Fitting an antibody to a ferredoxin-type domain

The surface this antibody covers is a patchwork of strands, loops and short helices, with acidic and basic side chains among hydrophobic ones. It belongs to a 2Fe-2S ferredoxin-type domain-containing protein from unclassified Gammaproteobacteria. All structures and binding effects described here are computed, not measured.

Target sequence: MFGLFKKNKSFTAKLVDHDQEFVVEPGDSLLTGALKAGLPWPKKCQVGSCGTCKCKIIDGKTRAEIDFSYVLSPDELSDGYALACQTSLRSDISVAVNLID

Starting antibody Fv: VH: EVQLLESGGGLVQPGGSLRLSCAASGFTYYVQYDTWVRQAPGKGLEWVSSISRNSGKTYYADSVKGRFTISRDNSKNTLYLQMNSLRAEDTAVYYCAKQLGPYPGLQDPYLWGRGTLVTVSS VL: DIQMTQSPSSLSASVGDRVTITCRASQSVNEELNWYQQKPGKAPKLLIYAADNLGSGVPSRFSGSGSGTDFTLTISSLQPEDFATYYCQQDDSHPWTFGQGTKLEIK

Predicted structure:
Amino acid sequence: MFGLFKKNKSFTAKLVDHDQEFVVEPGDSLLTGALKAGLPWPKKCQVGSCGTCKCKIIDGKTRAEIDFSYVLSPDELSDGYALACQTSLRSDISVAVNLID
Amino acid sequence: EVQLLESGGGLVQPGGSLRLSCAASGFTYYVQYDTWVRQAPGKGLEWVSSISRNSGKTYYADSVKGRFTISRDNSKNTLYLQMNSLRAEDTAVYYCAKQLGPYPGLQDPYLWGRGTLVTVSS
Amino acid sequence: DIQMTQSPSSLSASVGDRVTITCRASQSVNEELNWYQQKPGKAPKLLIYAADNLGSGVPSRFSGSGSGTDFTLTISSLQPEDFATYYCQQDDSHPWTFGQGTKLEIK
């Protein structure tokens, strides 16, 4: 029990450009939640090394599981870009991403 | 080093207006919310208003709704609080605060200014 | 609105004492609870964020615990510089709300 002070709960992610939303379950990354919902989210490495899962956080609270500065530029970081494969949710969010056709 | 500096405080009569500014420098990280918090003399901290950086969504305490307007100028990296129809109970030190996005390596997800005093008195 | 109630409102203690301050939310705020220290004439200083994470440069004698509605700030061995007013604050949902404060005084 030591170190388990924060309870994960499900949160909703809304895709601002697609009028869609999906649930991100406890312990899942934003990307994992999107893939479980059947969304064609861009992905490749899924460990935060390539930037393919990049999205923009429009509203709500998130947690970055790694240092995104190895992949994202300073301008992208200051504009609220995140790597969905290494992002966990702390609230319901809204997010922008270009889904694969 | 990142610094927040409030300005625009002063003495004003009831019914008057003031515009507070909060200037920030040196930011290279995402700011999720810009916030105003006030503290009346000898009293506790009171949240006043917040604005979401990317959505522009605004939030107000009931005590200030309809009288205060929060806004931000991204090109100047400046936060504003327009205060209209001021009342004696609005007398306080006004702090700006920024909630930084959660990012590995950030030690302090909140940054506070020094405050600016607003006195509303006849 | 989520109301935050601190206990006690004031407390007298001696250097070296263990001090506990509590904060109760009127509804669950999960782990989204912060603690601040404020000295006269100064801005609030973040001590604890997200219930139990130490802020930058905060001594390890400070610790936070709790989730949901009941939270605790503990100072394990009081130092002279710890006499101040302490506030809890929830940032789970707007409006964000503060506790009324706890003034910690020298005995």

Antibody residues are marked HC (heavy chain) or LC (light chain), and unmarked residues are the target's. Numbering runs sequentially along each chain. Each variant is built on and compared with the reference, the best design so far.

Q: HC Pro102, in CDR-H3, lies against Thr62 and Arg63 and bonds backbone to backbone with Ala64. LC Asn53, in CDR-L2, has no steady contact. What do HC p.Pro102Ile and LC p.Asn53Tyr do?

A: The variant is predicted to bind better and becomes the reference. HC Ile102 adds a backbone bond to Thr62 and packs against Arg63 and Arg90, while LC Tyr53 reaches Phe2. Isoleucine has the backbone NH that proline lacks, which may help, though either swap could be responsible.

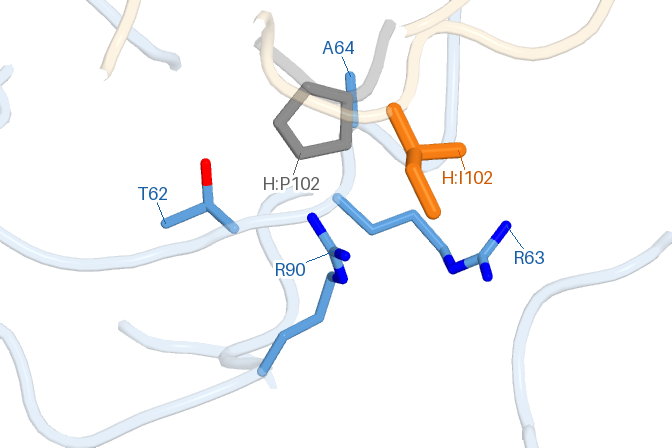
HC p.Pro102Ile beside Thr62, Arg63, Ala64 and Arg90, with the old side chain gray, the new one orange and target residues blue. These views use one predicted model apiece and draw its polar contacts as dashes; some don't hold up in repeat predictions, and the text doesn't count them.

Q: HC Tyr30, in CDR-H1, rests on Ile57, Ser78, Asp79 and Gly80 and hydrogen-bonds to the backbones of Ile57 and Leu77. How does HC p.Tyr30Leu fare?

A: It is far inferior by the score. Leucine retains only the Leu77 bond and Gly80 contact, probably because it cannot span the patch as the ring does.

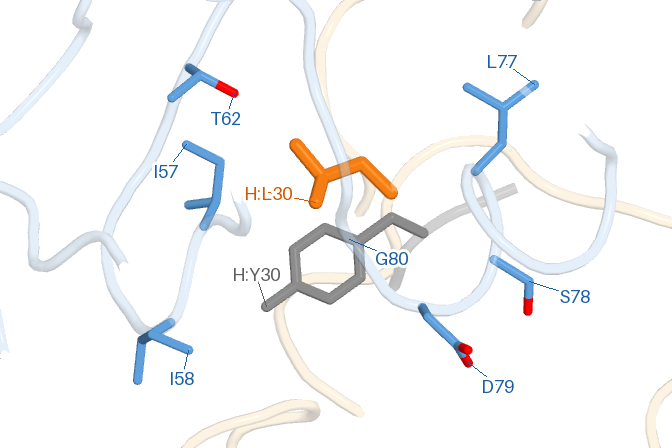
HC p.Tyr30Leu near Ile57, Leu77, Ser78, Asp79 and Gly80.

Q: HC Ile102 bonds to Thr62 and Ala64, HC Tyr103 leans on Ala64, and LC Asp52 has no regular partner. What about HC p.Ile102Val, HC p.Tyr103Asn and LC p.Asp52Asn?

A: The trio comes out behind in the prediction. Valine loses the Thr62 bond and both arginine contacts, HC Asn103 only grazes the target, and LC Asn52 stays free. The smaller CDR-H3 side chains may cover too little surface.

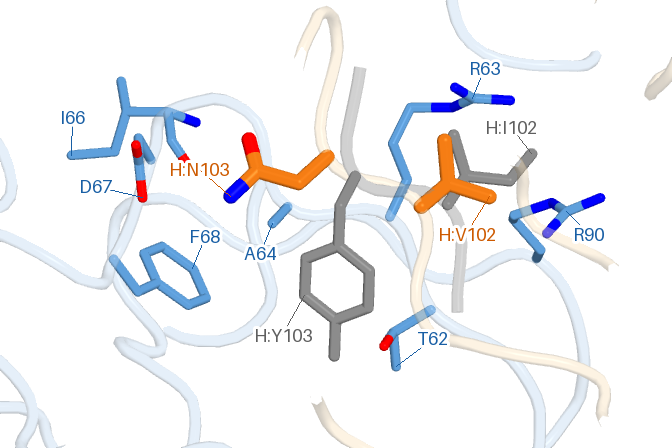
HC p.Ile102Val and HC p.Tyr103Asn near Thr62, Arg63, Ala64 and Arg90.

Q: In CDR-H1, HC Thr28 brushes Ser78 and HC Tyr29 sits against Leu77. What follows from HC p.Thr28Pro with HC p.Tyr29Trp?

A: Predicted binding is worse. Proline gains a backbone bond with Ser78, but tryptophan merely skims Leu77 and Ser78, so the lost packing may outweigh that gain.

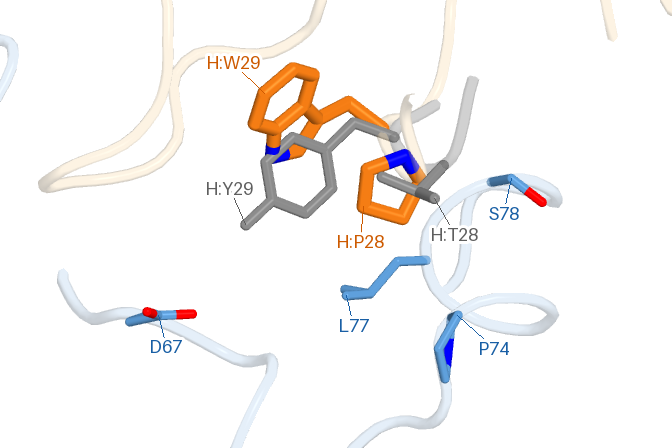
HC p.Thr28Pro and HC p.Tyr29Trp beside Leu77 and Ser78.

Q: HC Asn54, in CDR-H2, touches Ile58 and hydrogen-bonds to the Ile57 and Asp79 backbones, while HC Tyr103 meets Ala64. How do HC p.Asn54Ile and HC p.Tyr103Met compare?

A: This variant is inferior by the score. Isoleucine contacts Ile58, Asp79 and Gly80, and methionine Ala64, Asp67 and Phe68. However, the asparagine's bonds vanish and HC Tyr30 loses much of its packing, a plausible cost.

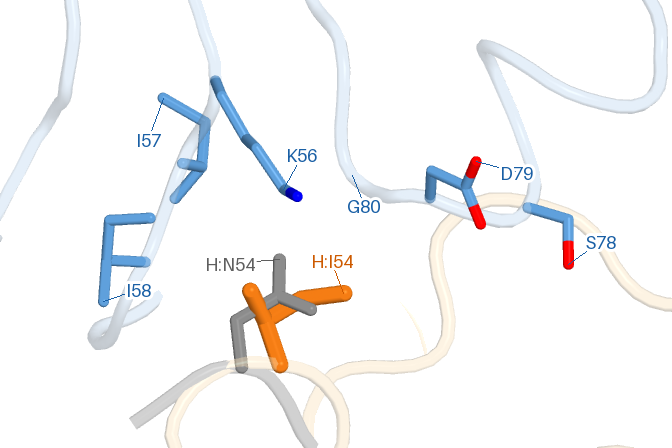
HC p.Asn54Ile near Ile57, Ile58, Asp79 and Gly80.

Q: Next door, HC Ser55 pairs its backbone with that of Ile58. What does HC p.Ser55Thr change?

A: It is predicted to bind far worse. Threonine touches Ile58 without the bond, the antibody shifts, and HC Tyr30 leaves Ile57, Ser78 and Asp79. There may be no room for the extra methyl group.

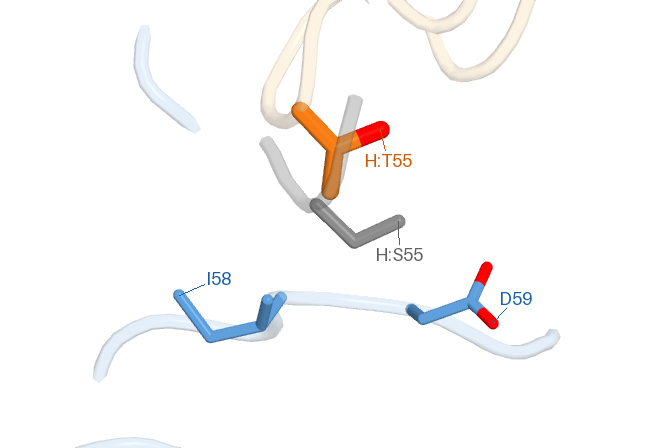
HC p.Ser55Thr beside Ile58 and Asp59.

Q: HC Tyr29 contacts Leu77, and HC Tyr103 contacts Ala64. Where do HC p.Tyr29Phe and HC p.Tyr103Leu land?

A: They come out behind in the prediction. Phenylalanine adds Pro74, but leucine hardly reaches Ala64. HC Tyr30 also loses some packing and HC Ile102 its Thr62 bond, so the cost may lie with these neighbors.

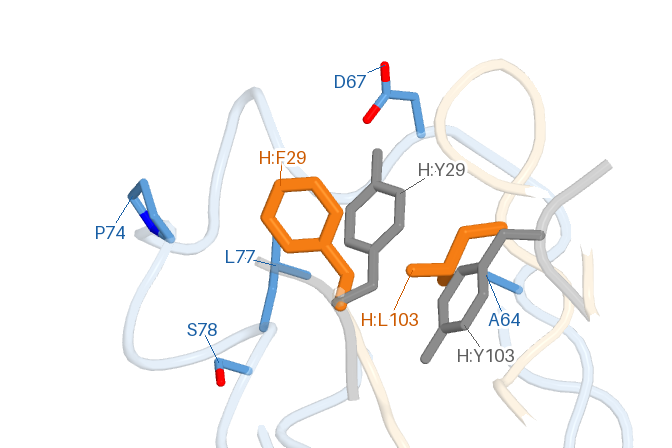
HC p.Tyr29Phe and HC p.Tyr103Leu near Ala64, Pro74 and Leu77.

Q: HC Phe27, in CDR-H1, just grazes Ser78. What is the effect of HC p.Phe27Val?

A: The variant is inferior by the score. Valine makes no lasting contact and HC Tyr30 slips off Ser78, suggesting that the ring helps shape the loop.

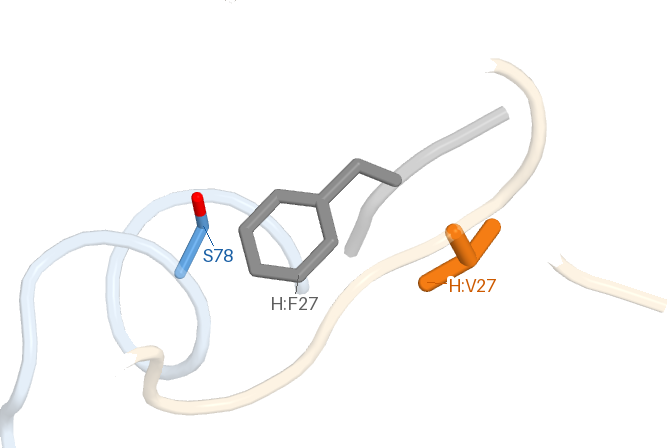
HC p.Phe27Val near Ser78.

Q: HC Tyr30 spans Ile57 and Ser78 to Gly80, HC Gly101 in CDR-H3 skims Thr62, and LC Tyr53 meets Phe2. What comes of HC p.Tyr30His, HC p.Gly101Tyr and LC p.Tyr53Phe?

A: Predicted binding is much worse. Histidine holds Leu77, Asp79 and Gly80 but gives up Ile57, which HC Tyr101 now touches. LC Phe53 releases Phe2, and HC Ile102 loses its Thr62 bond. Any of these could contribute.

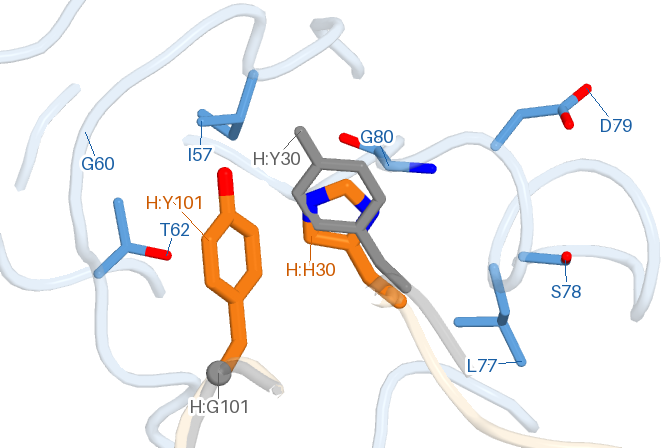
HC p.Tyr30His and HC p.Gly101Tyr near Ile57, Thr62, Asp79 and Gly80.

Q: With HC Gly101 only lightly touching Thr62, how does HC p.Gly101Phe do alone?

A: It comes out behind in the prediction. The ring finds Ala64 and Phe68, but the bond between HC Ile102 and Thr62 disappears again. An aromatic here seems to displace its neighbors.

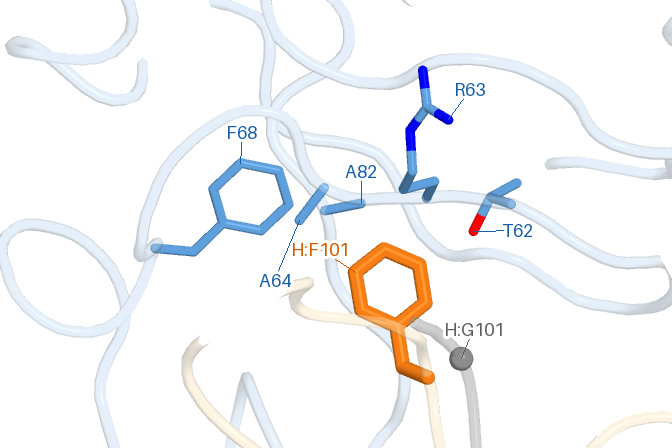
HC p.Gly101Phe near Thr62, Ala64 and Phe68.

Q: HC Phe27 brushes Ser78, and LC Tyr53 rests on Phe2. What about HC p.Phe27Asn with LC p.Tyr53Lys?

A: The pair is predicted to bind worse. Asparagine just reaches Pro74, and lysine finds no stable partner. HC Tyr30 loses Ser78 and Asp79, consistent with a supporting role for HC Phe27.

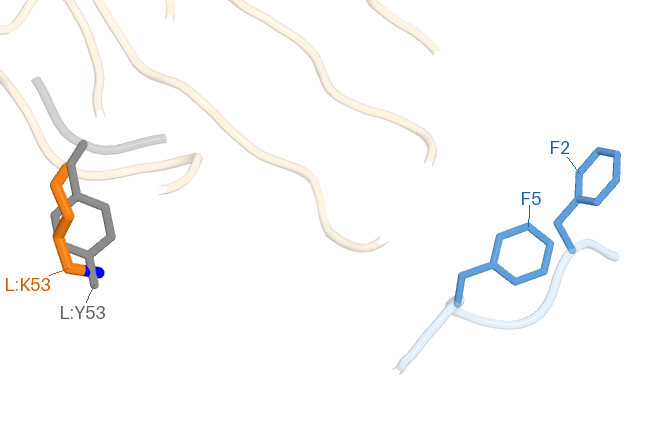
LC p.Tyr53Lys near Phe2 and Phe5.

Q: HC Tyr33 hydrogen-bonds to Asp59, HC Arg53 in CDR-H2 bonds to the Ser78 backbone and forms a salt bridge with Asp79, and HC Pro104 grazes Arg63 and Ala64. What do HC p.Tyr33Ser, HC p.Arg53Val and HC p.Pro104Ser give?

A: The result is far inferior by the score. HC Ser104 meets Asp67, but the other two new residues lose hold, and HC Ser55 unpairs from Ile58. These combined polar losses may explain it.

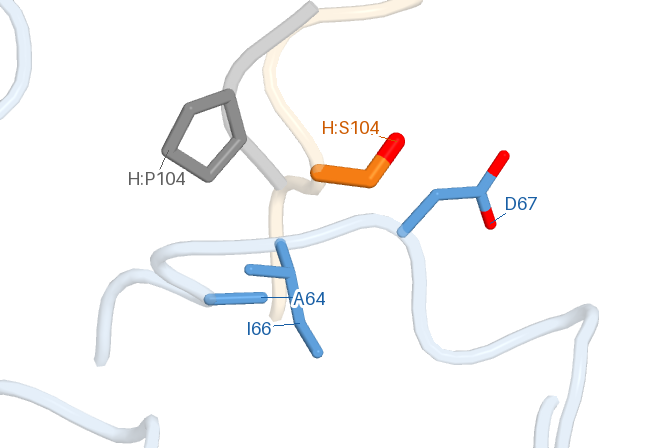
HC p.Pro104Ser near Ala64, Ile66 and Asp67, with the old binder laid onto the new pose.

Q: HC Tyr30 and HC Asn54 both bond to the Ile57 backbone, while HC Gln32 bonds to that of Gly60 and touches Lys61. How do HC p.Tyr30Glu, HC p.Gln32Glu and HC p.Asn54Lys fare?

A: They fall far behind in the prediction. HC Glu32 gains a salt bridge with Arg90, but HC Glu30 keeps only Gly80 and HC Lys54 only Ile58. One new charge pair apparently cannot replace the lost bonds and packing.

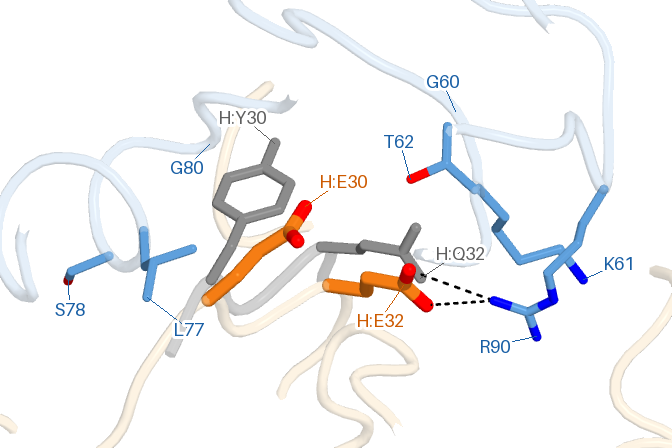
HC p.Tyr30Glu and HC p.Gln32Glu near Gly60, Lys61, Gly80 and Arg90.

Q: HC Tyr33, in CDR-H1, hydrogen-bonds to Asp59. What happens with HC p.Tyr33His?

A: It is predicted to bind worse. Histidine scarcely meets Asp59, probably because it is shorter, and HC Tyr30 and HC Ile102 both lose contacts.

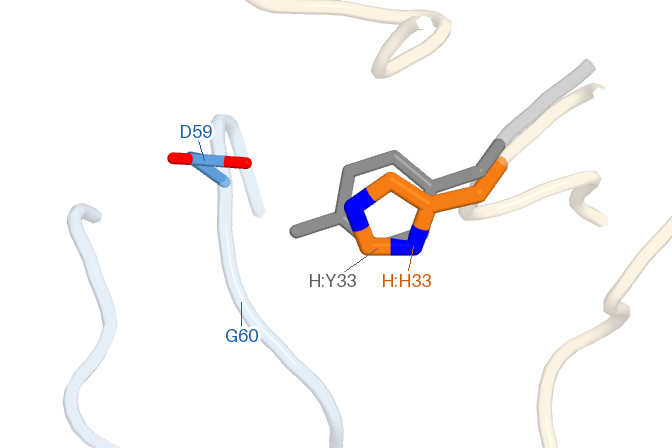
HC p.Tyr33His beside Asp59 and Gly60.

Q: HC Gly101 skims Thr62, HC Tyr110 in CDR-H3 has no steady contact, and LC Asp91 in CDR-L3 bonds through its backbone to Lys61. What do HC p.Gly101Gln, HC p.Tyr110Asp and LC p.Asp91Phe do?

A: The variant is superior by the score, and all three carry forward into the new reference. Glutamine packs against and hydrogen-bonds to Thr62, HC Asp110 stays free, and LC Phe91 preserves the Lys61 bond. A flexible polar side chain may fit where rings did not, though no swap is isolated.

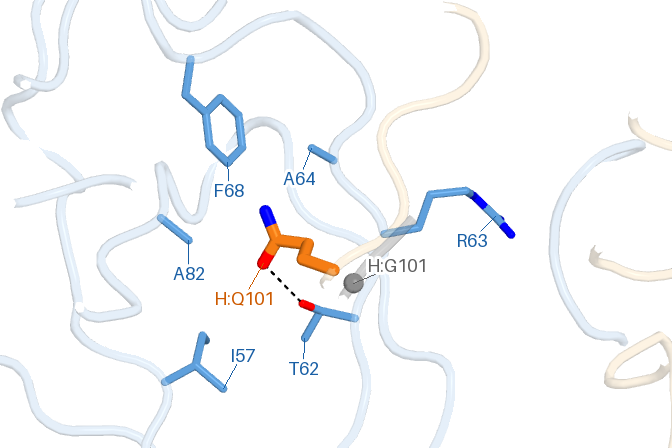
HC p.Gly101Gln near Ile57, Thr62 and Ala64.

Q: HC Arg53 now bonds only to the Ser78 backbone. What does HC p.Arg53Gly bring?

A: It comes out ahead in the prediction and becomes the reference. Glycine makes no steady contact, and HC Tyr30 loses its Ile57 hydrogen bond, so the contacts do not explain the gain.

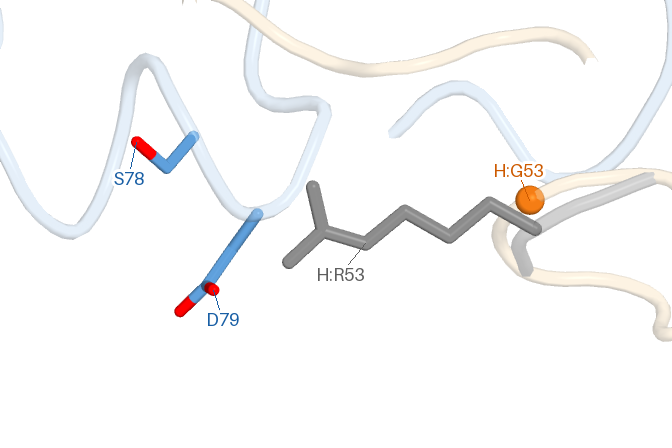
HC p.Arg53Gly near Ser78 and Asp79.

Q: LC Glu32, in CDR-L1, forms salt bridges with Lys61 and Arg90. How does LC p.Glu32Trp compare?

A: It is predicted to bind far worse. Tryptophan lies against both residues but cannot balance their positive charges, the likely source of the penalty.

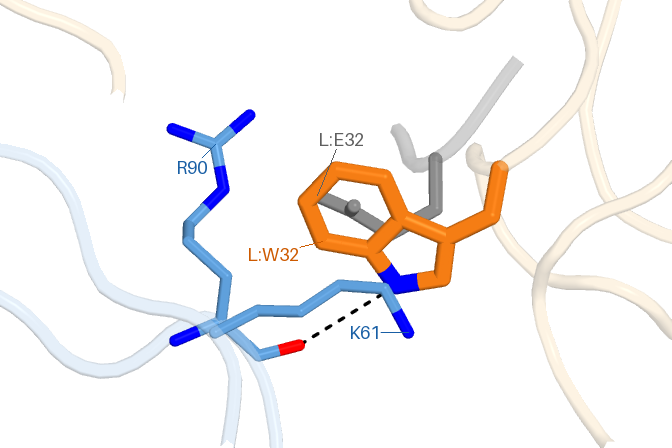
LC p.Glu32Trp beside Lys61 and Arg90.

Q: HC Tyr29 rests on Leu77, LC Asn30 in CDR-L1 touches Lys9, and LC Asp92 in CDR-L3 grazes Lys61. What about HC p.Tyr29Lys, LC p.Asn30Ala and LC p.Asp92Phe?

A: This variant is far inferior by the score. The complex cannot be modelled with confidence, so no new contacts can be offered as a reason.

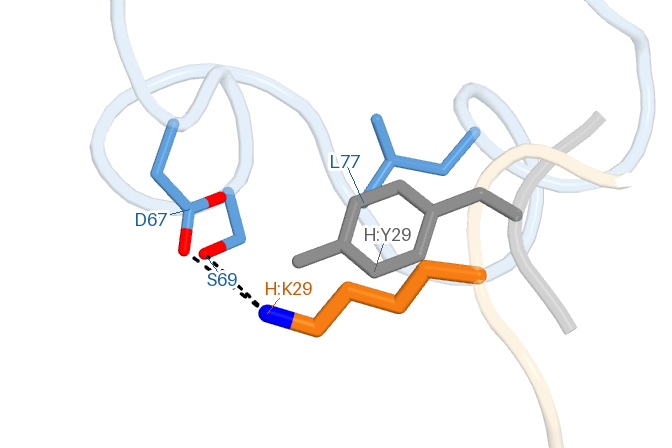
HC p.Tyr29Lys near Asp67, Ser69 and Leu77.

The best design overall carries HC p.Arg53Gly, HC p.Gly101Gln, HC p.Pro102Ile, HC p.Tyr110Asp, LC p.Asn53Tyr and LC p.Asp91Phe. It is predicted to bind far better than the start, with a confidently modelled interface.

Final sequence: VH: EVQLLESGGGLVQPGGSLRLSCAASGFTYYVQYDTWVRQAPGKGLEWVSSISGNSGKTYYADSVKGRFTISRDNSKNTLYLQMNSLRAEDTAVYYCAKQLQIYPGLQDPDLWGRGTLVTVSS VL: DIQMTQSPSSLSASVGDRVTITCRASQSVNEELNWYQQKPGKAPKLLIYAADYLGSGVPSRFSGSGSGTDFTLTISSLQPEDFATYYCQQFDSHPWTFGQGTKLEIK

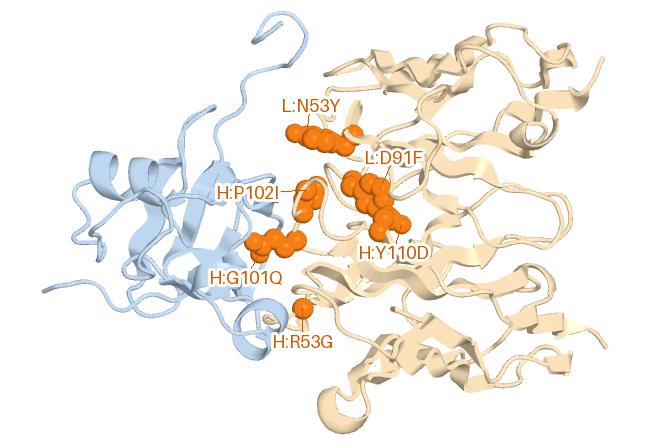
The whole final complex, with the target pale blue, the binder pale orange and side chains that differ from the start as orange spheres.

What does this target want? Around Ile57 and Leu77 to Gly80, the predictions favor a broad ring at HC Tyr30, flanked by aromatic HC Phe27 and HC Tyr29. Along Ile57 to Asp59 they favor compact hydrogen-bonding residues, HC Asn54 and HC Ser55, with HC Tyr33 retained nearby and glycine over arginine at HC 53. Thr62 to Ala64 appear to suit polar HC Gln101, the backbone pairing of HC Ile102 and the ring of HC Tyr103, although these were only tested in combination. Lys61 and Arg90 call for an acid, LC Glu32.

The predictions argue against shrinking HC Tyr30, branching HC Ser55, putting an aromatic at HC 101 or trading the LC Glu32 salt bridges for bulk. New contacts often fail to pay when they come at the expense of a neighbor's packing or backbone bonds.